# Fitting a helix to a mixed surface on an ABM domain

Exposed hydrophobic side chains and exposed backbone ask different things of a binder. The side chains can be covered by carbon, while backbone groups stripped of water need new hydrogen-bond partners. This site, on an ABM domain-containing protein from Rhodospirillales, presents both, with charged residues close by.

Target sequence: MSSSVYEIVVYQVTNRESAITARRKAMEATKSYPGFRAYRPLNGLEPLNLMADLIEWDDYESAKAAGEKVKSDPAFAEIFAQISDFKLLAHFTSGKLLSSVDA

Starting 76-residue minibinder: EPVTLESIKEKEKEVLKKVEENPDYLNTALANIDLIDFKAKKMPPEEFKKAKKMLKEMRKKVKKMYKEAKKKLEQQ

Here is the predicted structure of the unmutated complex.
């Protein structure tokens, strides 16, 4: 089994609270996507209208397929309506985790 | 803010410049084009039809710019 792939999306929104609410629908839909592992929603502090998603997939092919599927998934309509600009959409492999437990 | 044919042209210039300066912007550029595609659905039908054609051509231009920019970097 290949290493997992992380998708990082950073985007600006028009209304922070509406976008946070709308993102929940997208997150719930993503849970059923092939290869989905985890979804960490992030809310901006600098600036407050910046948001990010850290999404873990089984592999790069799963992440790419998800990217195509979201284009036609109505669960994403509300969050797309709130996004004014994508700042980053990129895929990553992971390095070794360093945490306080591993110290 | 509503999408117009003029705002699509302005965005085209912006995304092409960003991909030229950094070919790794490609996926982000395509995501922004898809966002315009989604929002353009609110346009009057005749304008939406024109917008869809412009966005299809924009995707082609962005991918072409990516290839040219990537080739330049490989020559360094």

The binder works mainly through helix 2. Its Thr28, Ala31 and Asn32 lie along the target strand from Asp85 to Leu89, while Leu35 and Phe38 cover a patch around the target's Phe80. Its Lys39 reaches the target's backbone, and its Lys11 and Asp34 form salt bridges with the target's Asp85 and Lys71, respectively.

All structures and binding outcomes here are computed, not measured. Each design is compared with the template, the best design up to that point.

## Helix 2 along the target strand

Is threonine 28 to phenylalanine bad news for predicted binding?

Result: Yes, very bad news. Thr28 rests against the target's Phe86, Lys87 and Leu88 and hydrogen-bonds to the Leu89 backbone. With phenylalanine, no reliable complex emerges. The ring lacks a hydroxyl and is probably too large here.

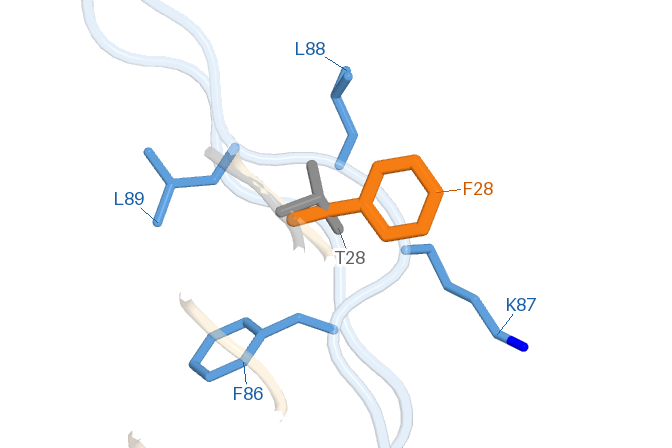
Threonine 28 to phenylalanine beside the target's Phe86 through Leu89, with the old side chain gray, the new one orange and target residues blue. The close-ups each come from a single predicted structure, whose polar contacts are dashed; the text goes by what most predictions agree on, which may be fewer bonds.

After alanine 31 to arginine, is the binder predicted to bind more or less avidly?

Result: More avidly, it seems. Arginine keeps alanine's contacts with the target's Phe86 and Leu89 and adds a hydrogen bond to the Gly67 backbone. Its long stem and polar tip plausibly suit both surfaces. The binder's Asp34 still touches the target's Lys71 but loses their salt bridge. This design becomes the template.

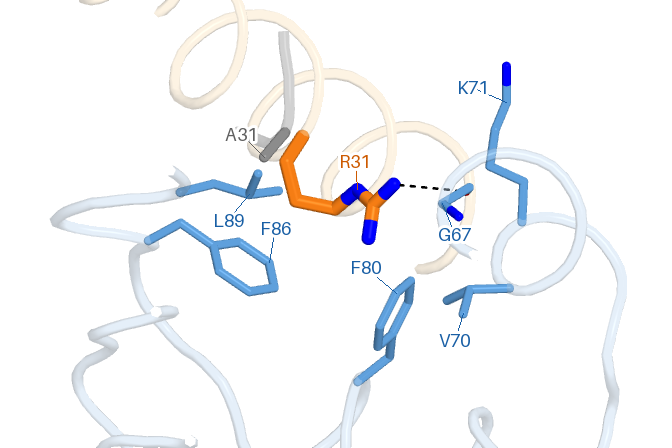
Alanine 31 to arginine with the target's Gly67, Phe86 and Leu89.

Do threonine 28 to arginine, arginine 31 to asparagine and phenylalanine 38 to tyrosine improve predicted binding?

Result: No, they make it much worse. The binder shifts. Arg28 pairs with the target's Asp85 but approaches the like-charged Lys87 and gives up the Leu89 hydrogen bond. Asn31 loses the target's Gly67 and Phe86, while Tyr38 gains backbone bonds to Asp73 and Ala77. The new contacts apparently cannot repay the losses.

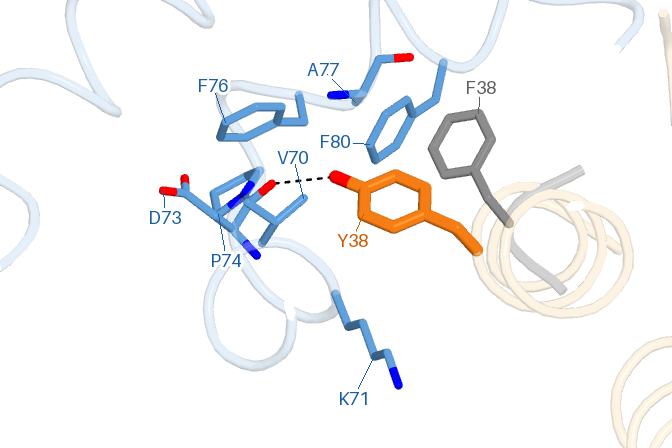
Phenylalanine 38 to tyrosine with the target's Asp73, Phe76, Ala77 and Phe80.

Is asparagine 27 to leucine bad news for modelled binding?

Result: No, neither good nor bad. Leucine makes fuller contact with the target's Leu89, which asparagine only grazes, but this peripheral contact seems to add little. The template keeps asparagine.

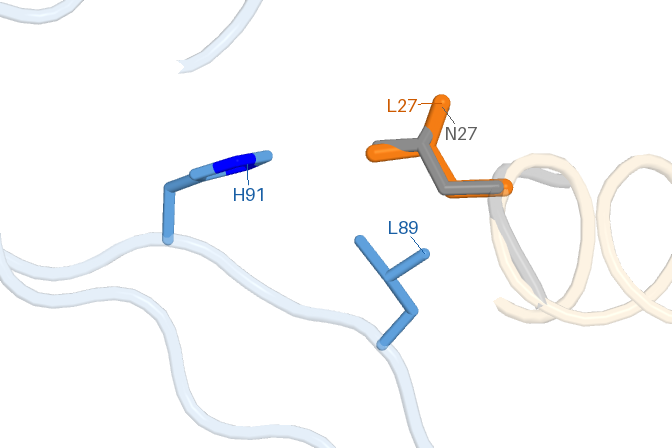
Asparagine 27 to leucine near the target's Leu89 and His91.

## Polar contacts and the hydrophobic patch

After lysine 11 to glutamate, arginine 31 to glutamate and asparagine 32 to histidine, is predicted binding more or less avid?

Result: Far less avid, it seems. The binder has no dependable placement. Glu11 would face the target's acidic Asp85, Glu31 cannot donate arginine's hydrogen bond, and His32 may disrupt asparagine's bonds to the target's Asp85 and Phe86 backbone. Any of these could contribute.

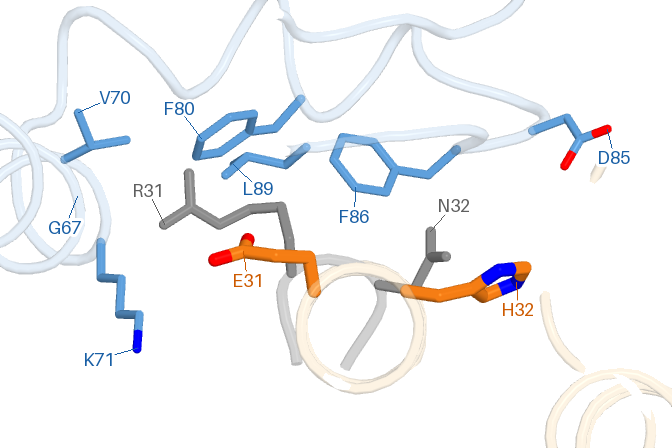
Arginine 31 to glutamate and asparagine 32 to histidine with the target's Gly67, Asp85 and Phe86.

Do threonine 28 to isoleucine, aspartate 34 to asparagine and leucine 35 to serine improve computed binding?

Result: No, they make it far worse. No convincing complex forms. Isoleucine lacks threonine's hydroxyl, asparagine removes a charge beside the target's Lys71, and serine is probably too small and polar to replace leucine against the target's Phe80, Ile83 and Phe86.

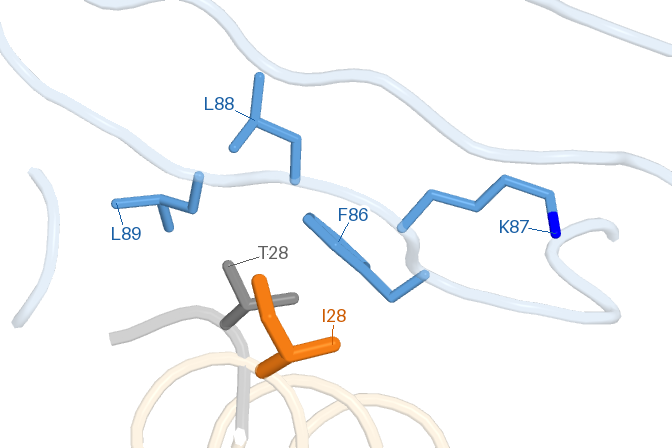
Threonine 28 to isoleucine beside the target's Phe86 through Leu89.

Are asparagine 32 to tyrosine, leucine 35 to methionine and phenylalanine 38 to alanine bad news for predicted binding?

Result: Yes, severely so. The binder's position becomes uncertain. Tyrosine replaces a compact hydrogen-bonding amide, methionine reshapes the central hydrophobic contact, and alanine removes the ring covering the target's Ala77, Phe80 and Ala81. Their effects cannot be separated.

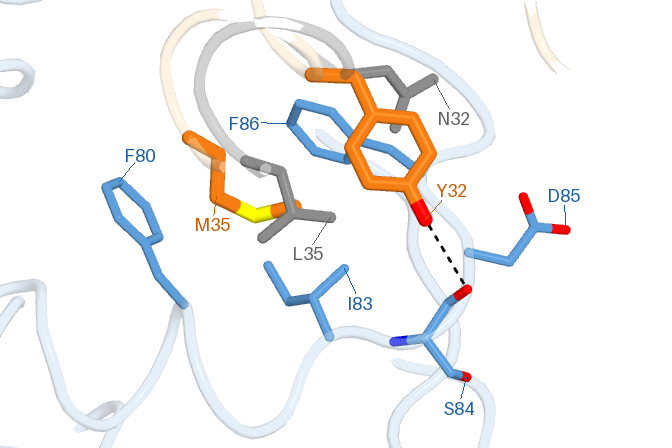
Leucine 35 to methionine and asparagine 32 to tyrosine with the target's Phe80, Ile83, Asp85 and Phe86.

After arginine 31 to histidine, is modelled binding more or less avid?

Result: Less avid, it seems. Histidine still contacts the target's Phe86 and Leu89 but loses the Gly67 bond, probably for lack of reach. The binder's Asp34 regains its salt bridge and its Asn27 gains a backbone bond, yet these do not appear to compensate.

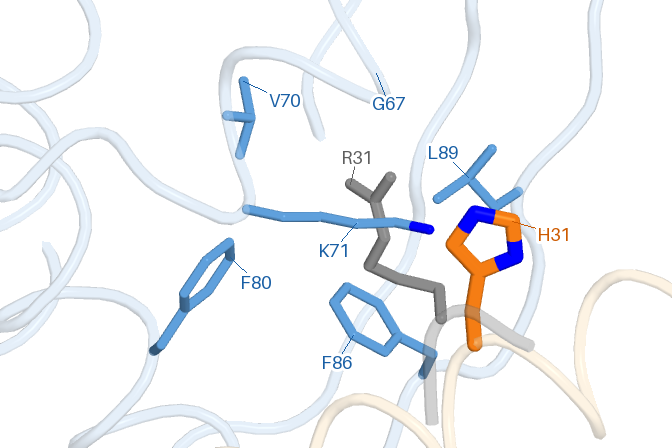
Arginine 31 to histidine with the target's Gly67, Phe86 and Leu89.

## Helix 3 and the middle of helix 2

Does lysine 72 to arginine improve predicted binding?

Result: No, it is roughly neutral. Neither side chain, on the binder's helix 3, makes lasting contact with the target. The template is unchanged.

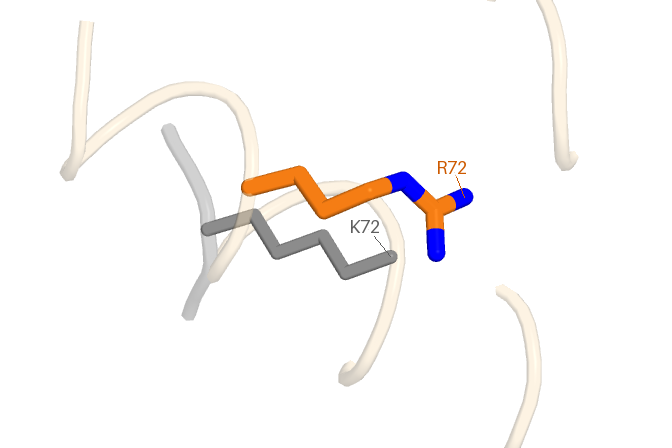
Lysine 72 to arginine, with no target residue close enough to draw.

Are arginine 31 to glutamate, leucine 35 to valine and lysine 39 to arginine bad news for computed binding?

Result: Yes, very bad news. No trustworthy arrangement is found. Glutamate cannot donate to the target's Gly67 backbone, valine may fall short of the hydrophobic patch, and arginine could disturb lysine's bond to the target's Ile83 backbone.

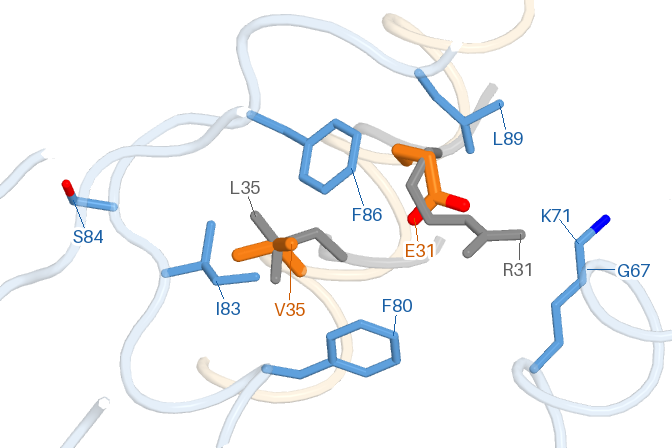
Arginine 31 to glutamate and leucine 35 to valine with the target's Gly67, Phe80, Ile83 and Phe86.

After arginine 31 to lysine, aspartate 34 to tyrosine and lysine 39 to valine, is predicted binding more or less avid?

Result: Much less avid, it seems. Tyr34 gains contact with the target's Phe80 and a bond to the Lys71 backbone. However, Lys31 misses the target's Gly67 despite keeping a positive charge, and Val39 loses Ala81 and Ile83. Those losses may outweigh the gain.

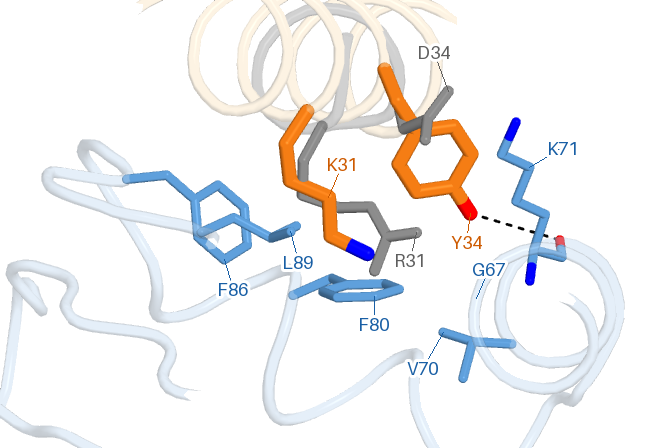
Arginine 31 to lysine and aspartate 34 to tyrosine with the target's Gly67, Lys71, Phe80 and Phe86.

Does aspartate 34 to asparagine improve modelled binding?

Result: No, it makes it worse. Contact with the target's Lys71 fades, and the binder's Arg31 loses its bond to the target's Gly67. Aspartate's charge may help position that arginine, one helical turn away.

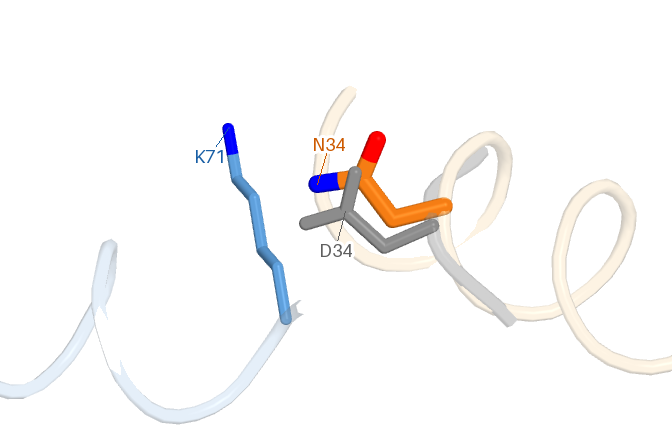
Aspartate 34 to asparagine beside the target's Lys71.

Is asparagine 32 to aspartate bad news for predicted binding?

Result: Yes, very much so. The complex can no longer be modelled reliably. Asparagine hydrogen-bonds to the target's Asp85 and Phe86 backbone. Aspartate has nearly the same shape, but lacks the amide donor and probably repels Asp85.

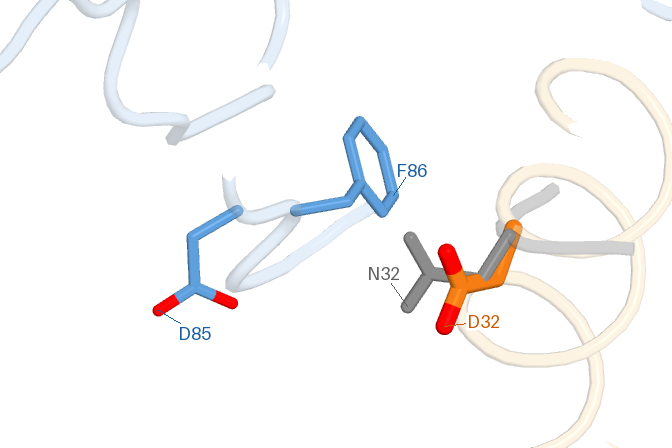
Asparagine 32 to aspartate beside the target's Asp85 and Phe86.

After leucine 35 to phenylalanine, is computed binding more or less avid?

Result: Far less avid, it seems. Leucine nestles among the target's Phe80, Ile83 and Phe86, whereas phenylalanine yields no settled placement. Both are hydrophobic, so size and shape are the likely problem.

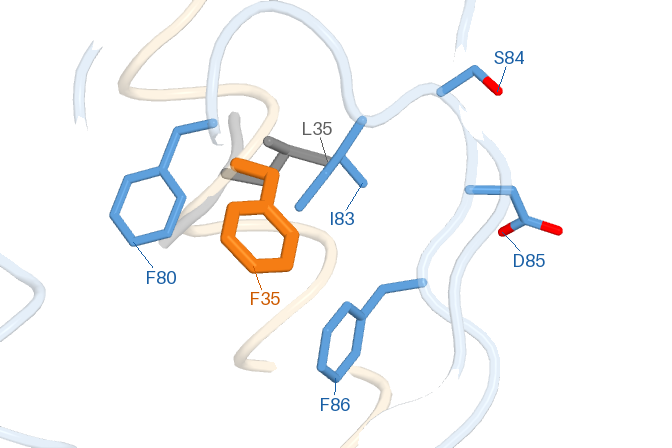
Leucine 35 to phenylalanine with the target's Phe80, Ile83 and Phe86.

## The rim and the supporting helices

Do leucine 5 to phenylalanine, asparagine 27 to leucine and isoleucine 36 to valine improve predicted binding?

Result: Yes. Binder positions 5 and 36 make no steady target contact before or after, Leu27 only brushes the target's Leu89 and His91, and the binder's Lys11 loses its salt bridge. These contacts do not explain the gain, and Leu27 alone was neutral. All three substitutions enter the template.

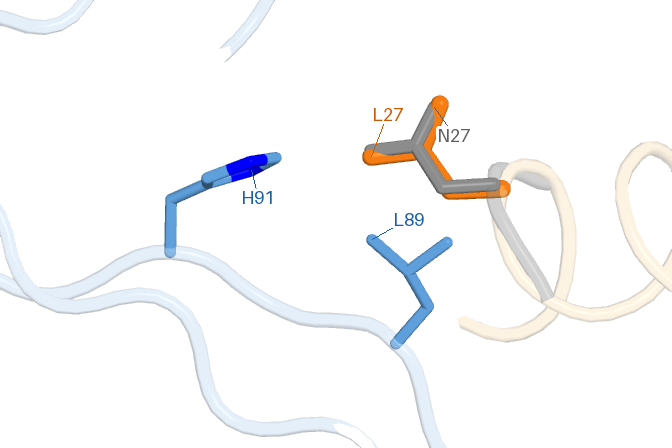
Asparagine 27 to leucine beside the target's Leu89 and His91.

Are glutamate 6 to lysine, glutamate 57 to lysine and lysine 72 to arginine bad news for modelled binding?

Result: No, neither good nor bad. The binder becomes more positive, but these positions on helices 1 and 3 stay clear of the target. None of the substitutions is kept.

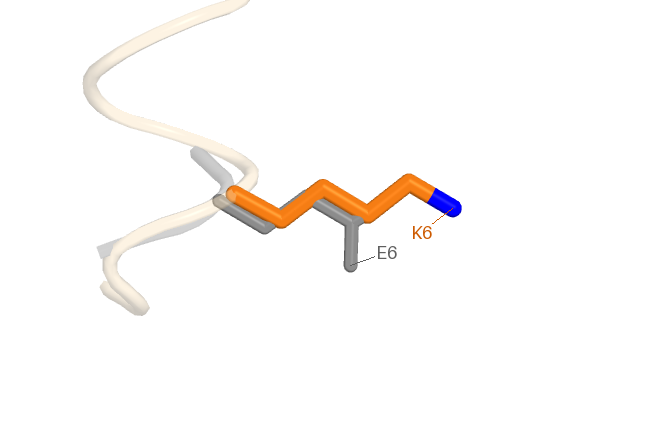
Glutamate 6 to lysine, with no target residue near enough to show.

After glutamate 6 to lysine alone, is predicted binding more or less avid?

Result: Apparently neither. Position 6 remains away from the target. The binder's Lys39 picks up contact with the target's Ala81, without evident benefit, and the template stays.

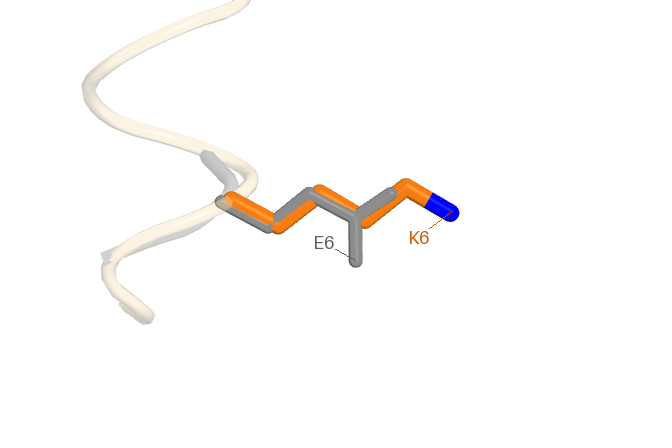
Glutamate 6 to lysine, drawn without target residues because none is nearby.

Does aspartate 37 to glutamate improve computed binding?

Result: No, it is roughly neutral. Although it sits on helix 2, neither acid holds a contact with the target. The template keeps aspartate.

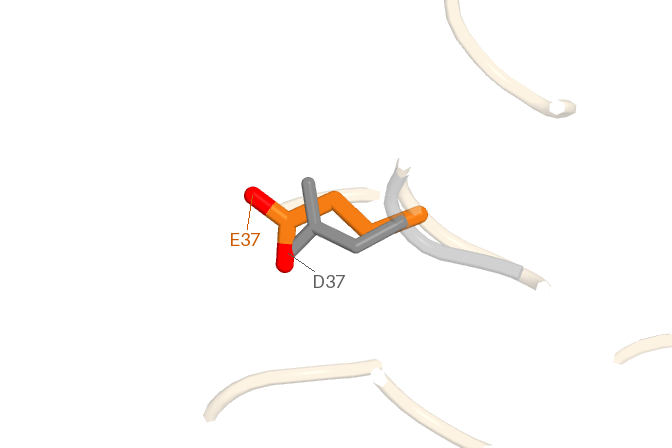
Aspartate 37 to glutamate, with no target residue within drawing range.

Is leucine 27 to phenylalanine bad news for predicted binding?

Result: Yes, it is. The ring skims the target's Leu89 and loses leucine's light touch on His91. It may fit the rim less well, though so small a change in contacts explains little.

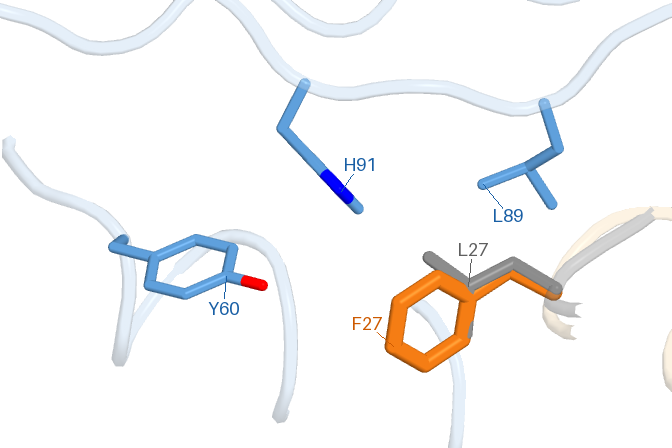
Leucine 27 to phenylalanine near the target's Tyr60, Leu89 and His91.

## The interface as a whole

The best design carries leucine 5 to phenylalanine, asparagine 27 to leucine, alanine 31 to arginine and isoleucine 36 to valine. Its interface is modelled with confidence, and it is predicted to bind far better than the start.

Final sequence: EPVTFESIKEKEKEVLKKVEENPDYLLTALRNIDLVDFKAKKMPPEEFKKAKKMLKEMRKKVKKMYKEAKKKLEQQ

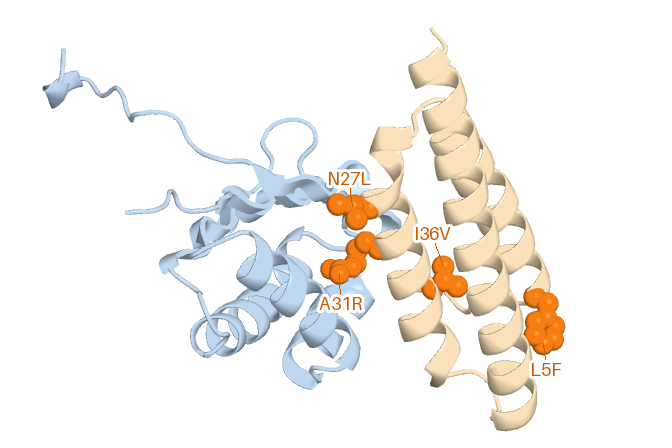
The final complex, with the target pale blue, the binder pale orange and side chains that differ from the start as orange spheres.

The predictions favor small, polar residues against the target's strand: Thr28 for the Leu89 backbone and Asn32 for Asp85 and the Phe86 backbone. At binder position 31 they favor arginine, which lies across the target's Phe86 and Leu89 and reaches Gly67, with the binder's Asp34 as its likely support.

Over the hydrophobic patch, they favor leucine at binder position 35. The binder's Phe38 covers the target's Ala77, Phe80 and Ala81, and its Lys39 bonds to the Ile83 backbone, though neither was changed alone. The charged substitutions tried away from the interface make little difference.

The predictions argue against phenylalanine at binder positions 27, 28 and 35, an acid at 32, a shorter side chain at 31 and removing the charge at 34. This target appears to want closely fitted hydrophobic contacts, flanked by polar groups that can reach its backbone.